Target, ATP phosphoribosyltransferase: MASSLRRFTLVFYVPPASAAACKAAIFKAGAGRYPGPGGYTECAWQTSGTGQFRPGDAANPAIGKVGELEETPEVRVETLIVGEDTTRNAVAALKEAHPYEEVPYQVYRVEDF

Starting nanobody, numbered sequentially along the chain: QVQLQESGGGLVQPGGSLRLSCAASGFTVYDYIMSWVRQAPGKGLEVVSDIAKGTDSTYYADSVRGRFTISRDNAKNTLYLQMNSLKPEDTAVYYCAKTKGSYGARPRGYRGPGTQVTVSS

Predicted structure:
């Protein structure tokens, strides 16, 4: 029964051009598989938005200047992952596929009701 | 040493076309997300287009979709922006950029000095 395994939601943010590669990588690692009788795979939801940050004093910003707010188009992707080991594998696959040195992601534990 | 040099800007009439080039050295453009970014007079920076590392997947801002095409020539280590159906609002300095910043990390990136595009009758 799914209640005996921990379920997680993985959320990450990625430049739009790289979203497909990141999704493919985490799906191969087991993300996006629903446990129901339908056997749905490659399940995810995404939305387009704007990421922002302010480069620090030691940065060499690609687009803006140090100390100035930067904005860039990004896609927010979320997907369900069943099991801790699968989640660890999916996060590792995401880091390998993602274009950034430090990958912006969060993992949320899903409650069973 | 990472270097990026834009070229191909100039004065063009509305409806005209230009092709911008960005010669890169010190790294392989195929291995990084590459971007064209522009700054219009009195305005902030706008990401015009991206091309993903390791693939031909692309992104375009709504303001240029259908008119601009990003591409790269891996043998020449060069990034391009084909700009068609140019409008006065496309007037800006255009920069070629390597790697955007990320959340919670020090951004590492480079851009060239830019090339001016002026669309005016």
């Amino acid at each position: 029964m799914a209640s005996s395994l921990r379920r997680f939601t993985l959320v990450f943010y990625v430049p739009p051009a790289s979203a497909a590669a990141c999704k493919a990588a985490i799906f191969k690692a087991g993300a996006g598989r629903y446990p129901g009788p339908g056997g749905y795979t490659e399940c995810a939801w995404q939305t387009s938005g704007t990421g922002q940050f302010r480069p620090g004093d030691a940065a060499n910003p690609a687009i803006g200047k140090v100390g100035e707010l930067e904005e860039t188009p990004e896609v927010r992707v979320e997907t369900l992952i069943v099991g801790e080991d699968t989640t660890r594998n999916a996060v590792a696959a995401l880091k390998e596929a993602h274009p950034y040195e430090e990958v912006p992601y969060q993992v949320y534990r899903v409650e069973d009701f | 040493q990472v270097q990026l040099q834009e070229s191909g800007g100039g004065l063009v009439q509305p409806g005209g076309s230009l092709r911008l080039s960005c010669a890169a050295s010190g790294f392989t453009v195929y291995d990084y997300i590459m971007s064209w970014v522009r700054q219009a007079p009195g305005k902030g920076l706008e990401v015009v287009s991206d091309i993903a590392k390791g693939t031909d997947s692309t992104y375009y801002a709504d303001s240029v979709r259908g008119r601009f095409t990003i591409s790269r020539d891996n043998a020449k280590n060069t990034l391009y922006l084909q700009m068609n159906s140019l409008k006065p609002e496309d007037t800006a300095v255009y920069y070629c950029a390597k790697t955007k910043g990320s959340y919670g990390a020090r951004p590492r990136g480079y851009r060239g000095p830019g090339t001016q595009v002026t669309v005016s009758s």

All structures and binding outcomes here were computed rather than measured.

The first mutant swapped P to G at position 107, in the binder's CDR3, and predicted binding improved. The starting nanobody could not be placed reliably on the target, whereas this one could. G107 made no consistent contact, so the benefit may have come from freeing the loop of proline's rigid backbone. This mutant became the reference.

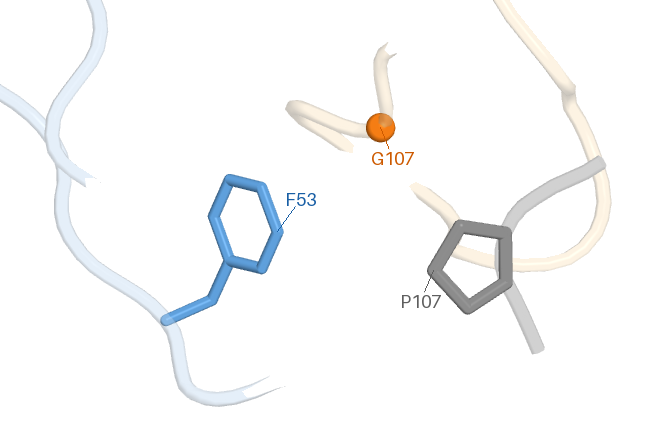
P to G at position 107 near target F53, with the old binder laid onto the new pose, the old side chain gray, the new residue orange and the target blue. Dashes in these pictures mark polar contacts in a single prediction; the text counts only contacts that most of the models share.

For I to G at position 51 (CDR2) with R to N at position 106 (CDR3), the computation gave far weaker binding. I51 had grazed target A17, and R106 had lightly touched target T72, Y100 and P104. The mutant had no reliable placement. Those faint contacts explained little, and neither swap could be blamed alone.

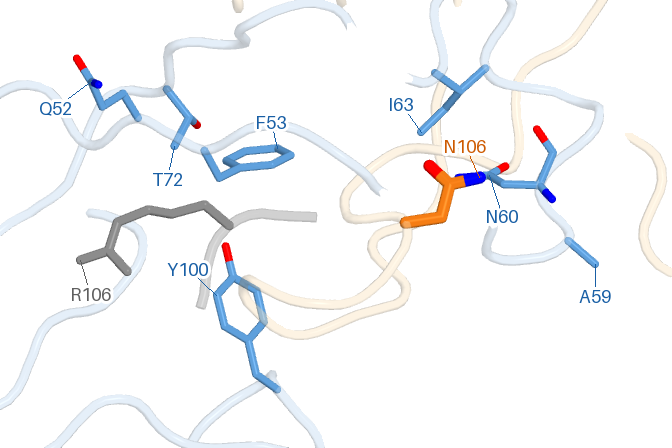
R to N at position 106, overlaid on the earlier pose near target T72 and Y100.

With G to Y at position 104, the modelled interface was likely far worse than that of the reference. This CDR3 glycine had brushed target Y100, and with tyrosine no dependable pose remained. The ring may have lacked room, or the loop may have needed glycine's flexibility.

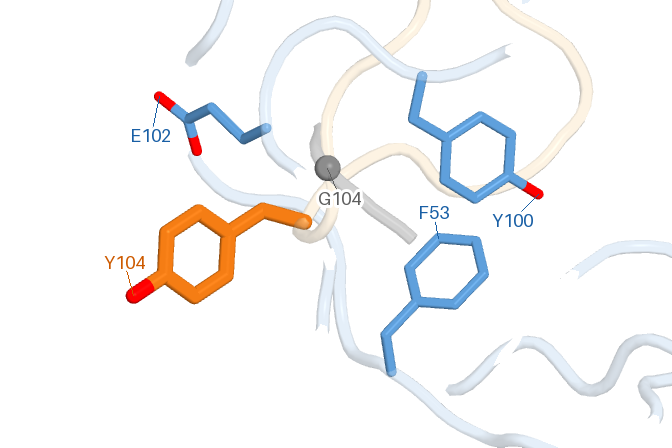
G to Y at position 104, overlaid on the earlier pose near target F53, Y100 and E102.

After K to R at position 53 and G to E at position 109, the binder was expected to lose much of its affinity. In CDR2, K53 had rested against target A97 and P99 and hydrogen-bonded to the H98 backbone. In CDR3, G109 had skimmed target N60 and A62. The pose became uncertain, perhaps through arginine's broader tip or glutamate's added bulk and charge.

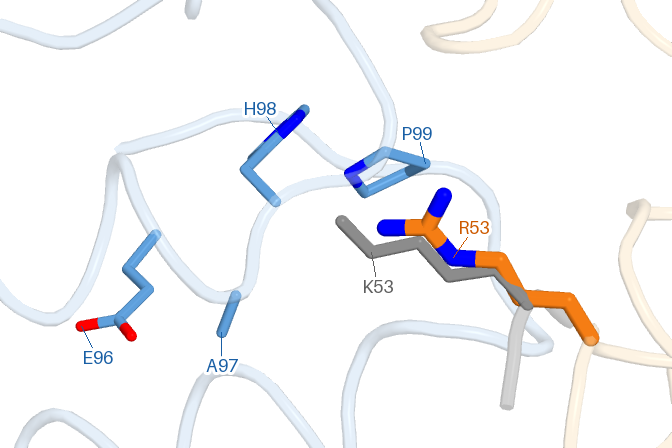
K to R at position 53 beside target E96, A97, H98 and P99.

Swapping A to L at position 52 and Y to G at position 110 produced far weaker predicted binding. A52 had sat against target A17, while Y110 had only grazed target N60 and A62. No clear pose survived. Leucine could have crowded the target helix, or losing tyrosine could have loosened CDR3.

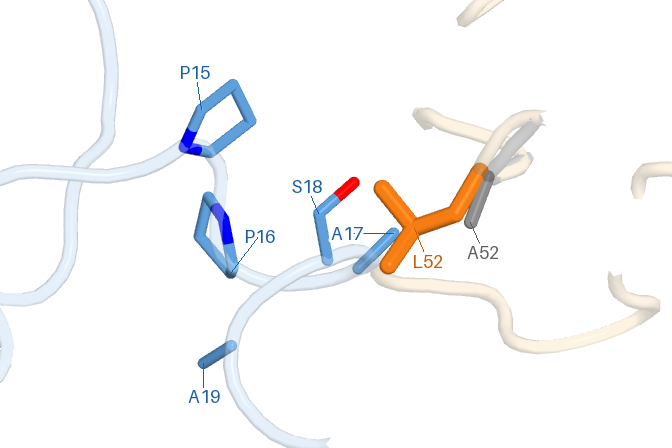
A to L at position 52, overlaid on the earlier pose near target P16, A17 and S18.

With Y to K at position 59 and K to M at position 100, modelled affinity probably sank far below the reference. The binder's Y59 had lain against target P16, A17 and P73, and its K100 had brushed target N60. The mutant could not be placed confidently. Losing an aromatic ring from that nonpolar patch was a plausible cause, though it was not isolated.

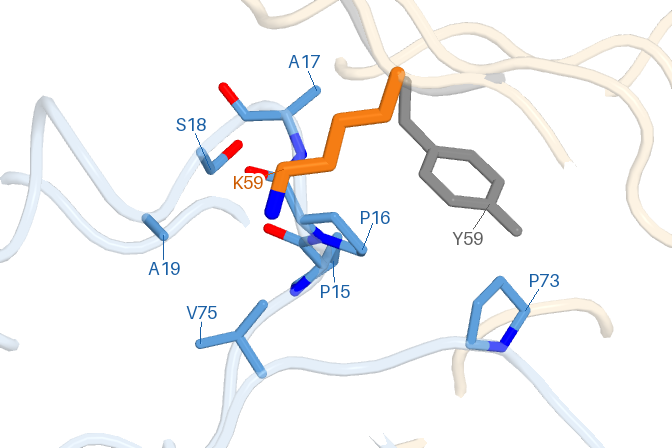
Y to K at position 59, overlaid on the earlier pose near target P16, A17 and P73.

After G to L at position 107 and R to F at position 108, predicted binding improved. L107 reached target F53 and A59, where glycine had made no steady contact. Position 108 gave up a salt bridge to target E70, but F108 packed against target I63 and formed backbone hydrogen bonds with A62 and I63.

Elsewhere, binder Y95 gained contact with target I63, and binder G101 paired its backbone with target E101 and E102. Nonpolar packing and backbone pairing apparently outweighed the salt bridge, although the credit could not be divided between the swaps. Both were carried into the new reference.

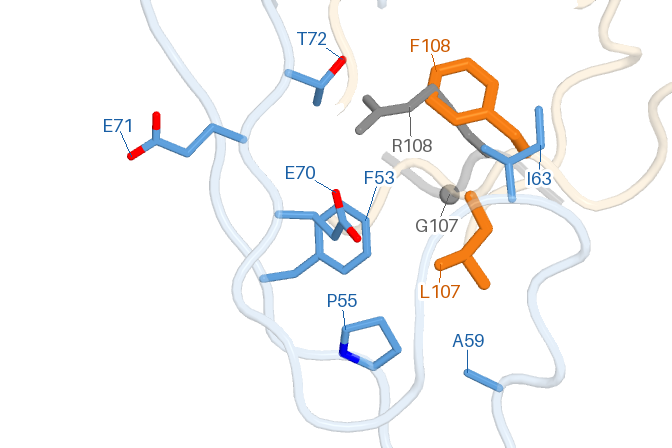
G to L at position 107 and R to F at position 108 near target F53, A59, I63 and E70.

For R to Q at position 106 with F to M at position 108, computed binding was far weaker. R106 had lain along target P15, T72 and Y100, and F108 had held target A62 and I63. The mutant had no trustworthy pose. Glutamine's shorter reach or the loss of the flat ring might have undone that packing.

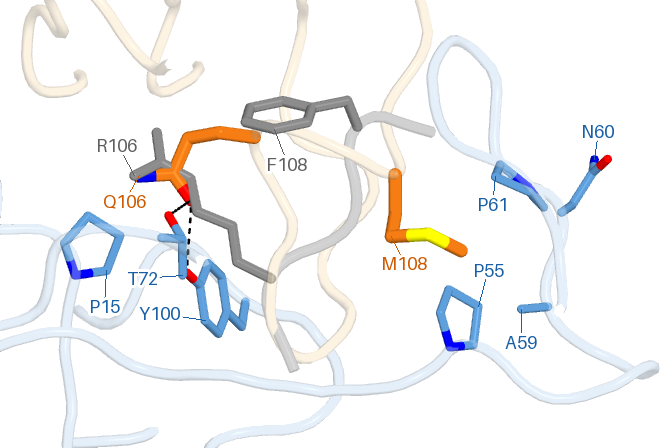
R to Q at position 106 and F to M at position 108 near target P15, P61, T72 and Y100.

With L to M at position 107, the predicted interface was likely on a par with the reference. Methionine touched target P61 in place of F53 and A59, apparently trading one nonpolar contact for another. The reference kept leucine.

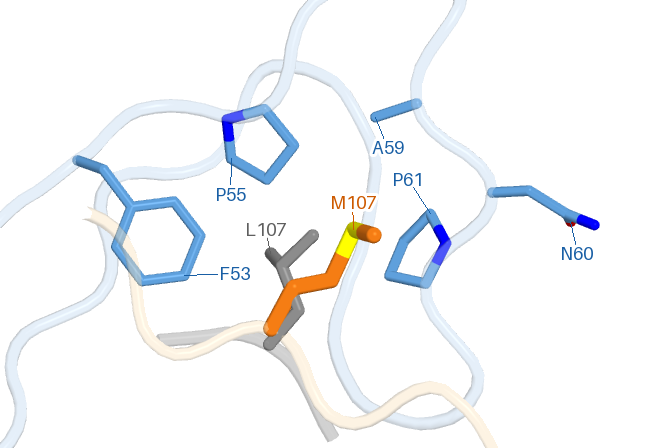
L to M at position 107 near target F53, A59 and P61.

After I to L at position 33, in CDR1, the binder was expected to roughly match the reference in affinity. Both isomers packed against target P15 and P99, suggesting that these prolines accepted either branching pattern. The swap was not carried forward from this mutant.

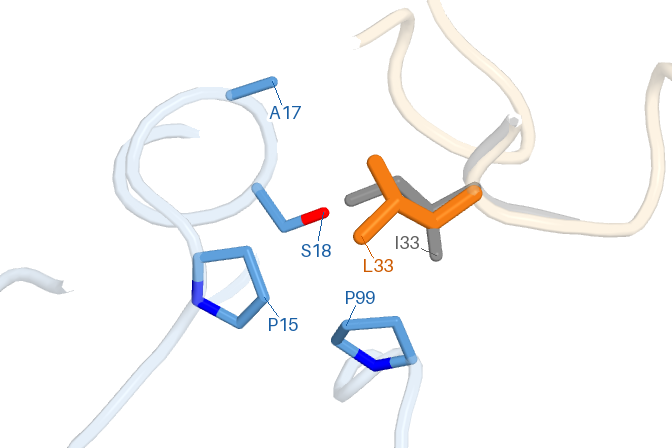
I to L at position 33 beside target P15 and P99.

Swapping Y to D at position 103 and A to D at position 105 produced far weaker modelled binding. Y103 had shared a backbone hydrogen bond with target E102, and A105 had touched target F53. No reliable pose remained. The added negative charges may have been repelled by target E101 and E102, and aspartate would be a poor partner for the F53 ring.

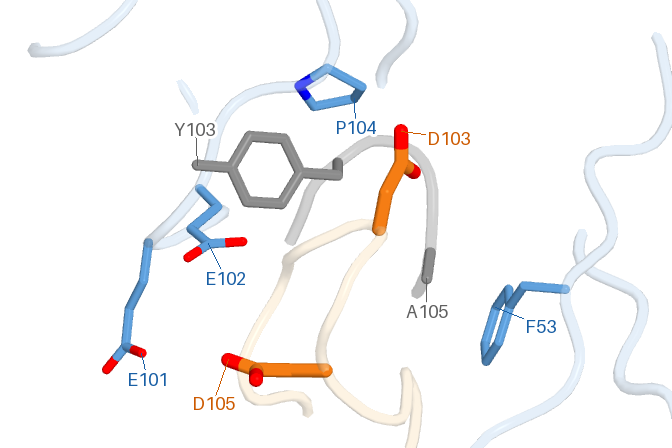
Y to D at position 103 and A to D at position 105 near target F53, E101 and E102.

With K to F at position 53 and S to T at position 102, predicted affinity probably fell far below the reference. K53 had touched target A97 and hydrogen-bonded to the backbone of E96 and H98, at the end of a helix. Binder S102 had hydrogen-bonded to target E102. The placement became uncertain. Phenylalanine could not donate lysine's hydrogen bonds, though threonine's extra methyl might also have interfered.

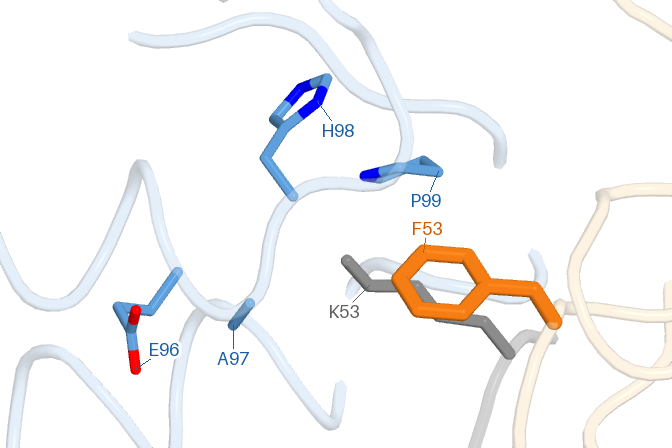
K to F at position 53 beside target E96, A97 and H98.

After I to K at position 33 and G to K at position 109, predicted binding deteriorated sharply. I33 had rested on target P15 and P99, and G109 had skimmed target A62. The mutant found no convincing pose. A charge between two prolines, or a long side chain where there had been none, could each have been responsible.

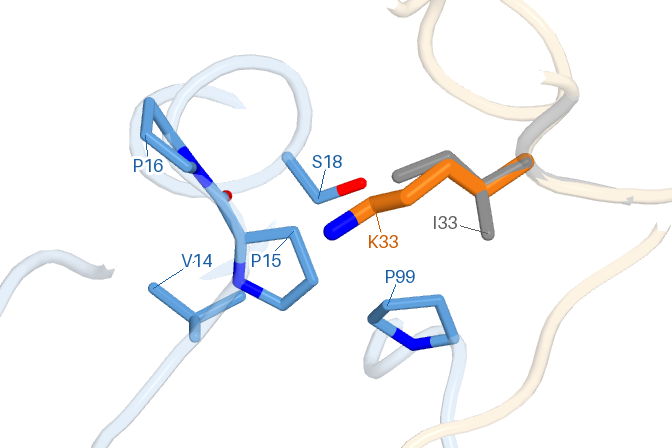
I to K at position 33, overlaid on the earlier pose near target P15 and P99.

For G to N at position 101, the computation gave far weaker binding. N101 lay against target Y100 and E101, but glycine's backbone hydrogen bonds to target E101 and E102 were gone, as was the contact of binder Y95 with target I63. The added side chain probably kept the two backbones from pairing.

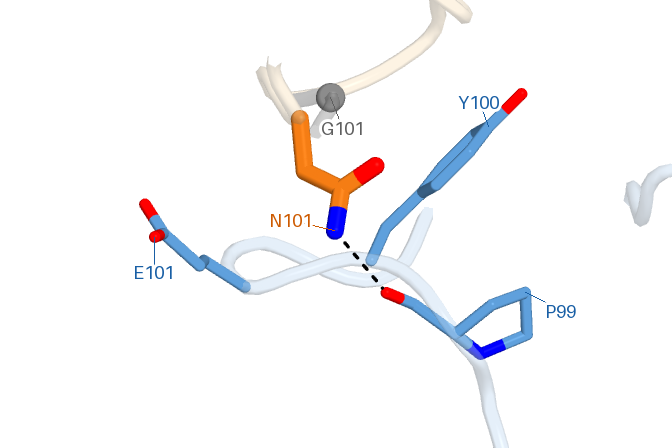
G to N at position 101 beside target P99, Y100 and E101.

With I to L at position 33 and K to V at position 100, the modelled interface was likely about equal to the reference. L33 kept contact with target P15 and P99, and V100 packed against target E101 as lysine had, suggesting that the positive charge was dispensable. Binder R106 gained a hydrogen bond to target T72 but lost contact with P15. The reference was unchanged.

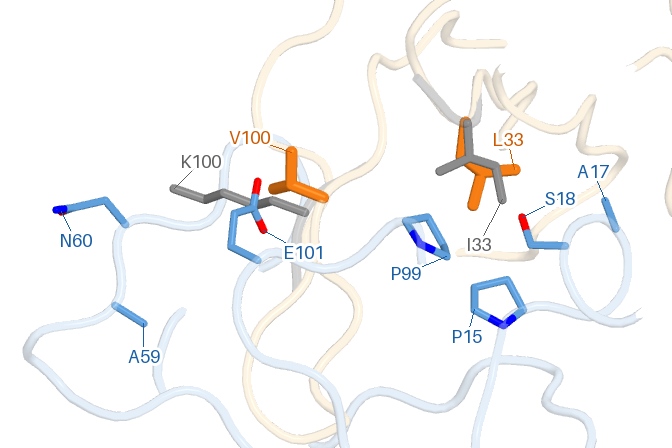
I to L at position 33 and K to V at position 100 near target P15, P99 and E101.

After F to P at position 108, the binder was expected to show a large loss in affinity. F108 had paired its backbone with target A62 and I63 and packed against I63, and the mutant could not be placed reliably. Proline lacks a backbone NH and restricts the chain's shape, so it probably disrupted that pairing as well as removing the aromatic ring.

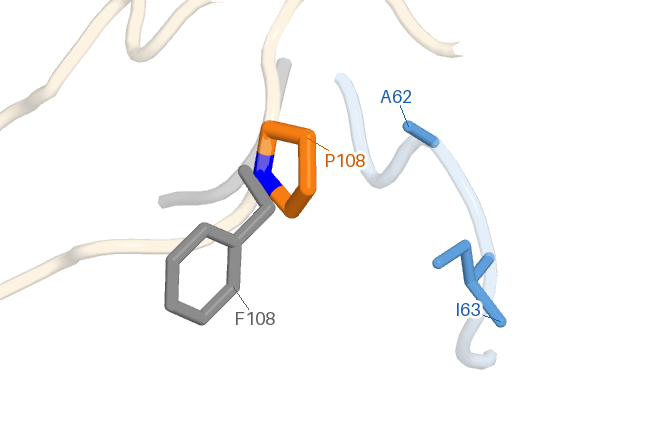
F to P at position 108 beside target A62 and I63.

Swapping I to L at position 33 and A to F at position 105 produced tighter predicted binding. L33 kept the contacts with target P15 and P99. F105 covered target Q52 and F53, where alanine had reached only F53, and binder G104 gained a backbone hydrogen bond with target E102. Since the swap at position 33 had been neutral alone, the gain probably came from the larger ring. Both swaps were kept.

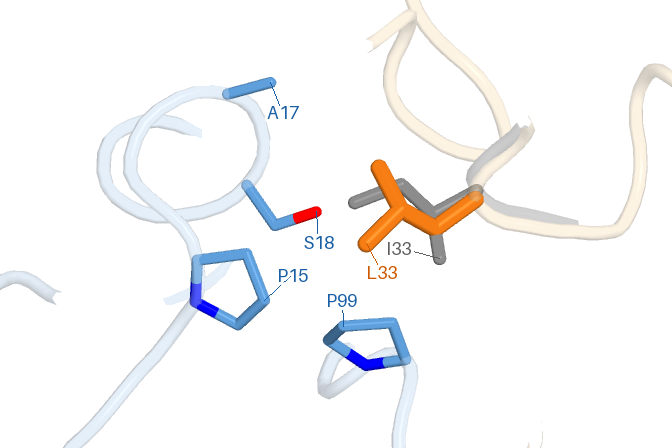
I to L at position 33 near target P15, A17, S18 and P99.

That mutant was the best overall: QVQLQESGGGLVQPGGSLRLSCAASGFTVYDYLMSWVRQAPGKGLEVVSDIAKGTDSTYYADSVRGRFTISRDNAKNTLYLQMNSLKPEDTAVYYCAKTKGSYGFRLFGYRGPGTQVTVSS

It differed from the start at L33, F105, L107 and F108. Its predicted binding was far better, and its interface was modelled with moderate confidence.

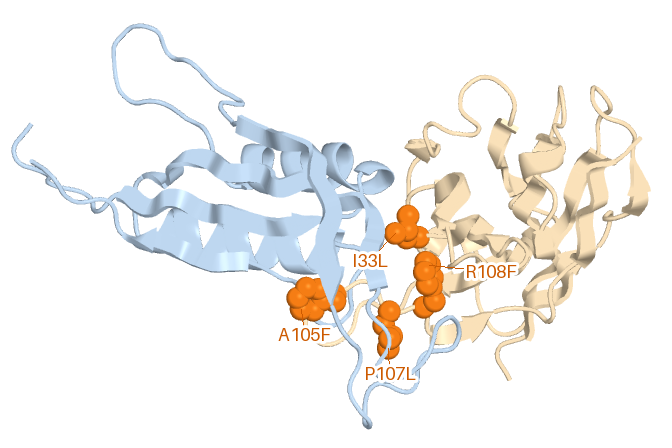
The final complex, with the target pale blue, the binder pale orange and the side chains that differ from the start as orange spheres.

Against this target, the predictions favored a CDR3 that combined backbone pairing with nonpolar packing. Glycines at binder positions 101 and 104 suited pairing with the target loop at E101 and E102. An aromatic ring at 105 suited target Q52 and F53, and leucine or methionine served at 107. F108 met target A62 and I63, with framework V37, L45 and R111 also surrounding I63. Position 100 accepted lysine or valine.

The favored designs also kept isoleucine or leucine at 33 against target P15 and P99, a small A52 beside target A17, and K53 donating hydrogen bonds at the target's helix end. Binder Y59 covered target P16, A17 and P73, and the long R106 reached target P15, T72 and Y100. Support for A52, K53, Y59 and R106 came only from paired swaps. The predictions argued most directly against proline at 107 or 108, asparagine at 101 and tyrosine at 104, and more tentatively against acidic residues at 103 and 105 or lysine on the nonpolar patches facing 33 and 59.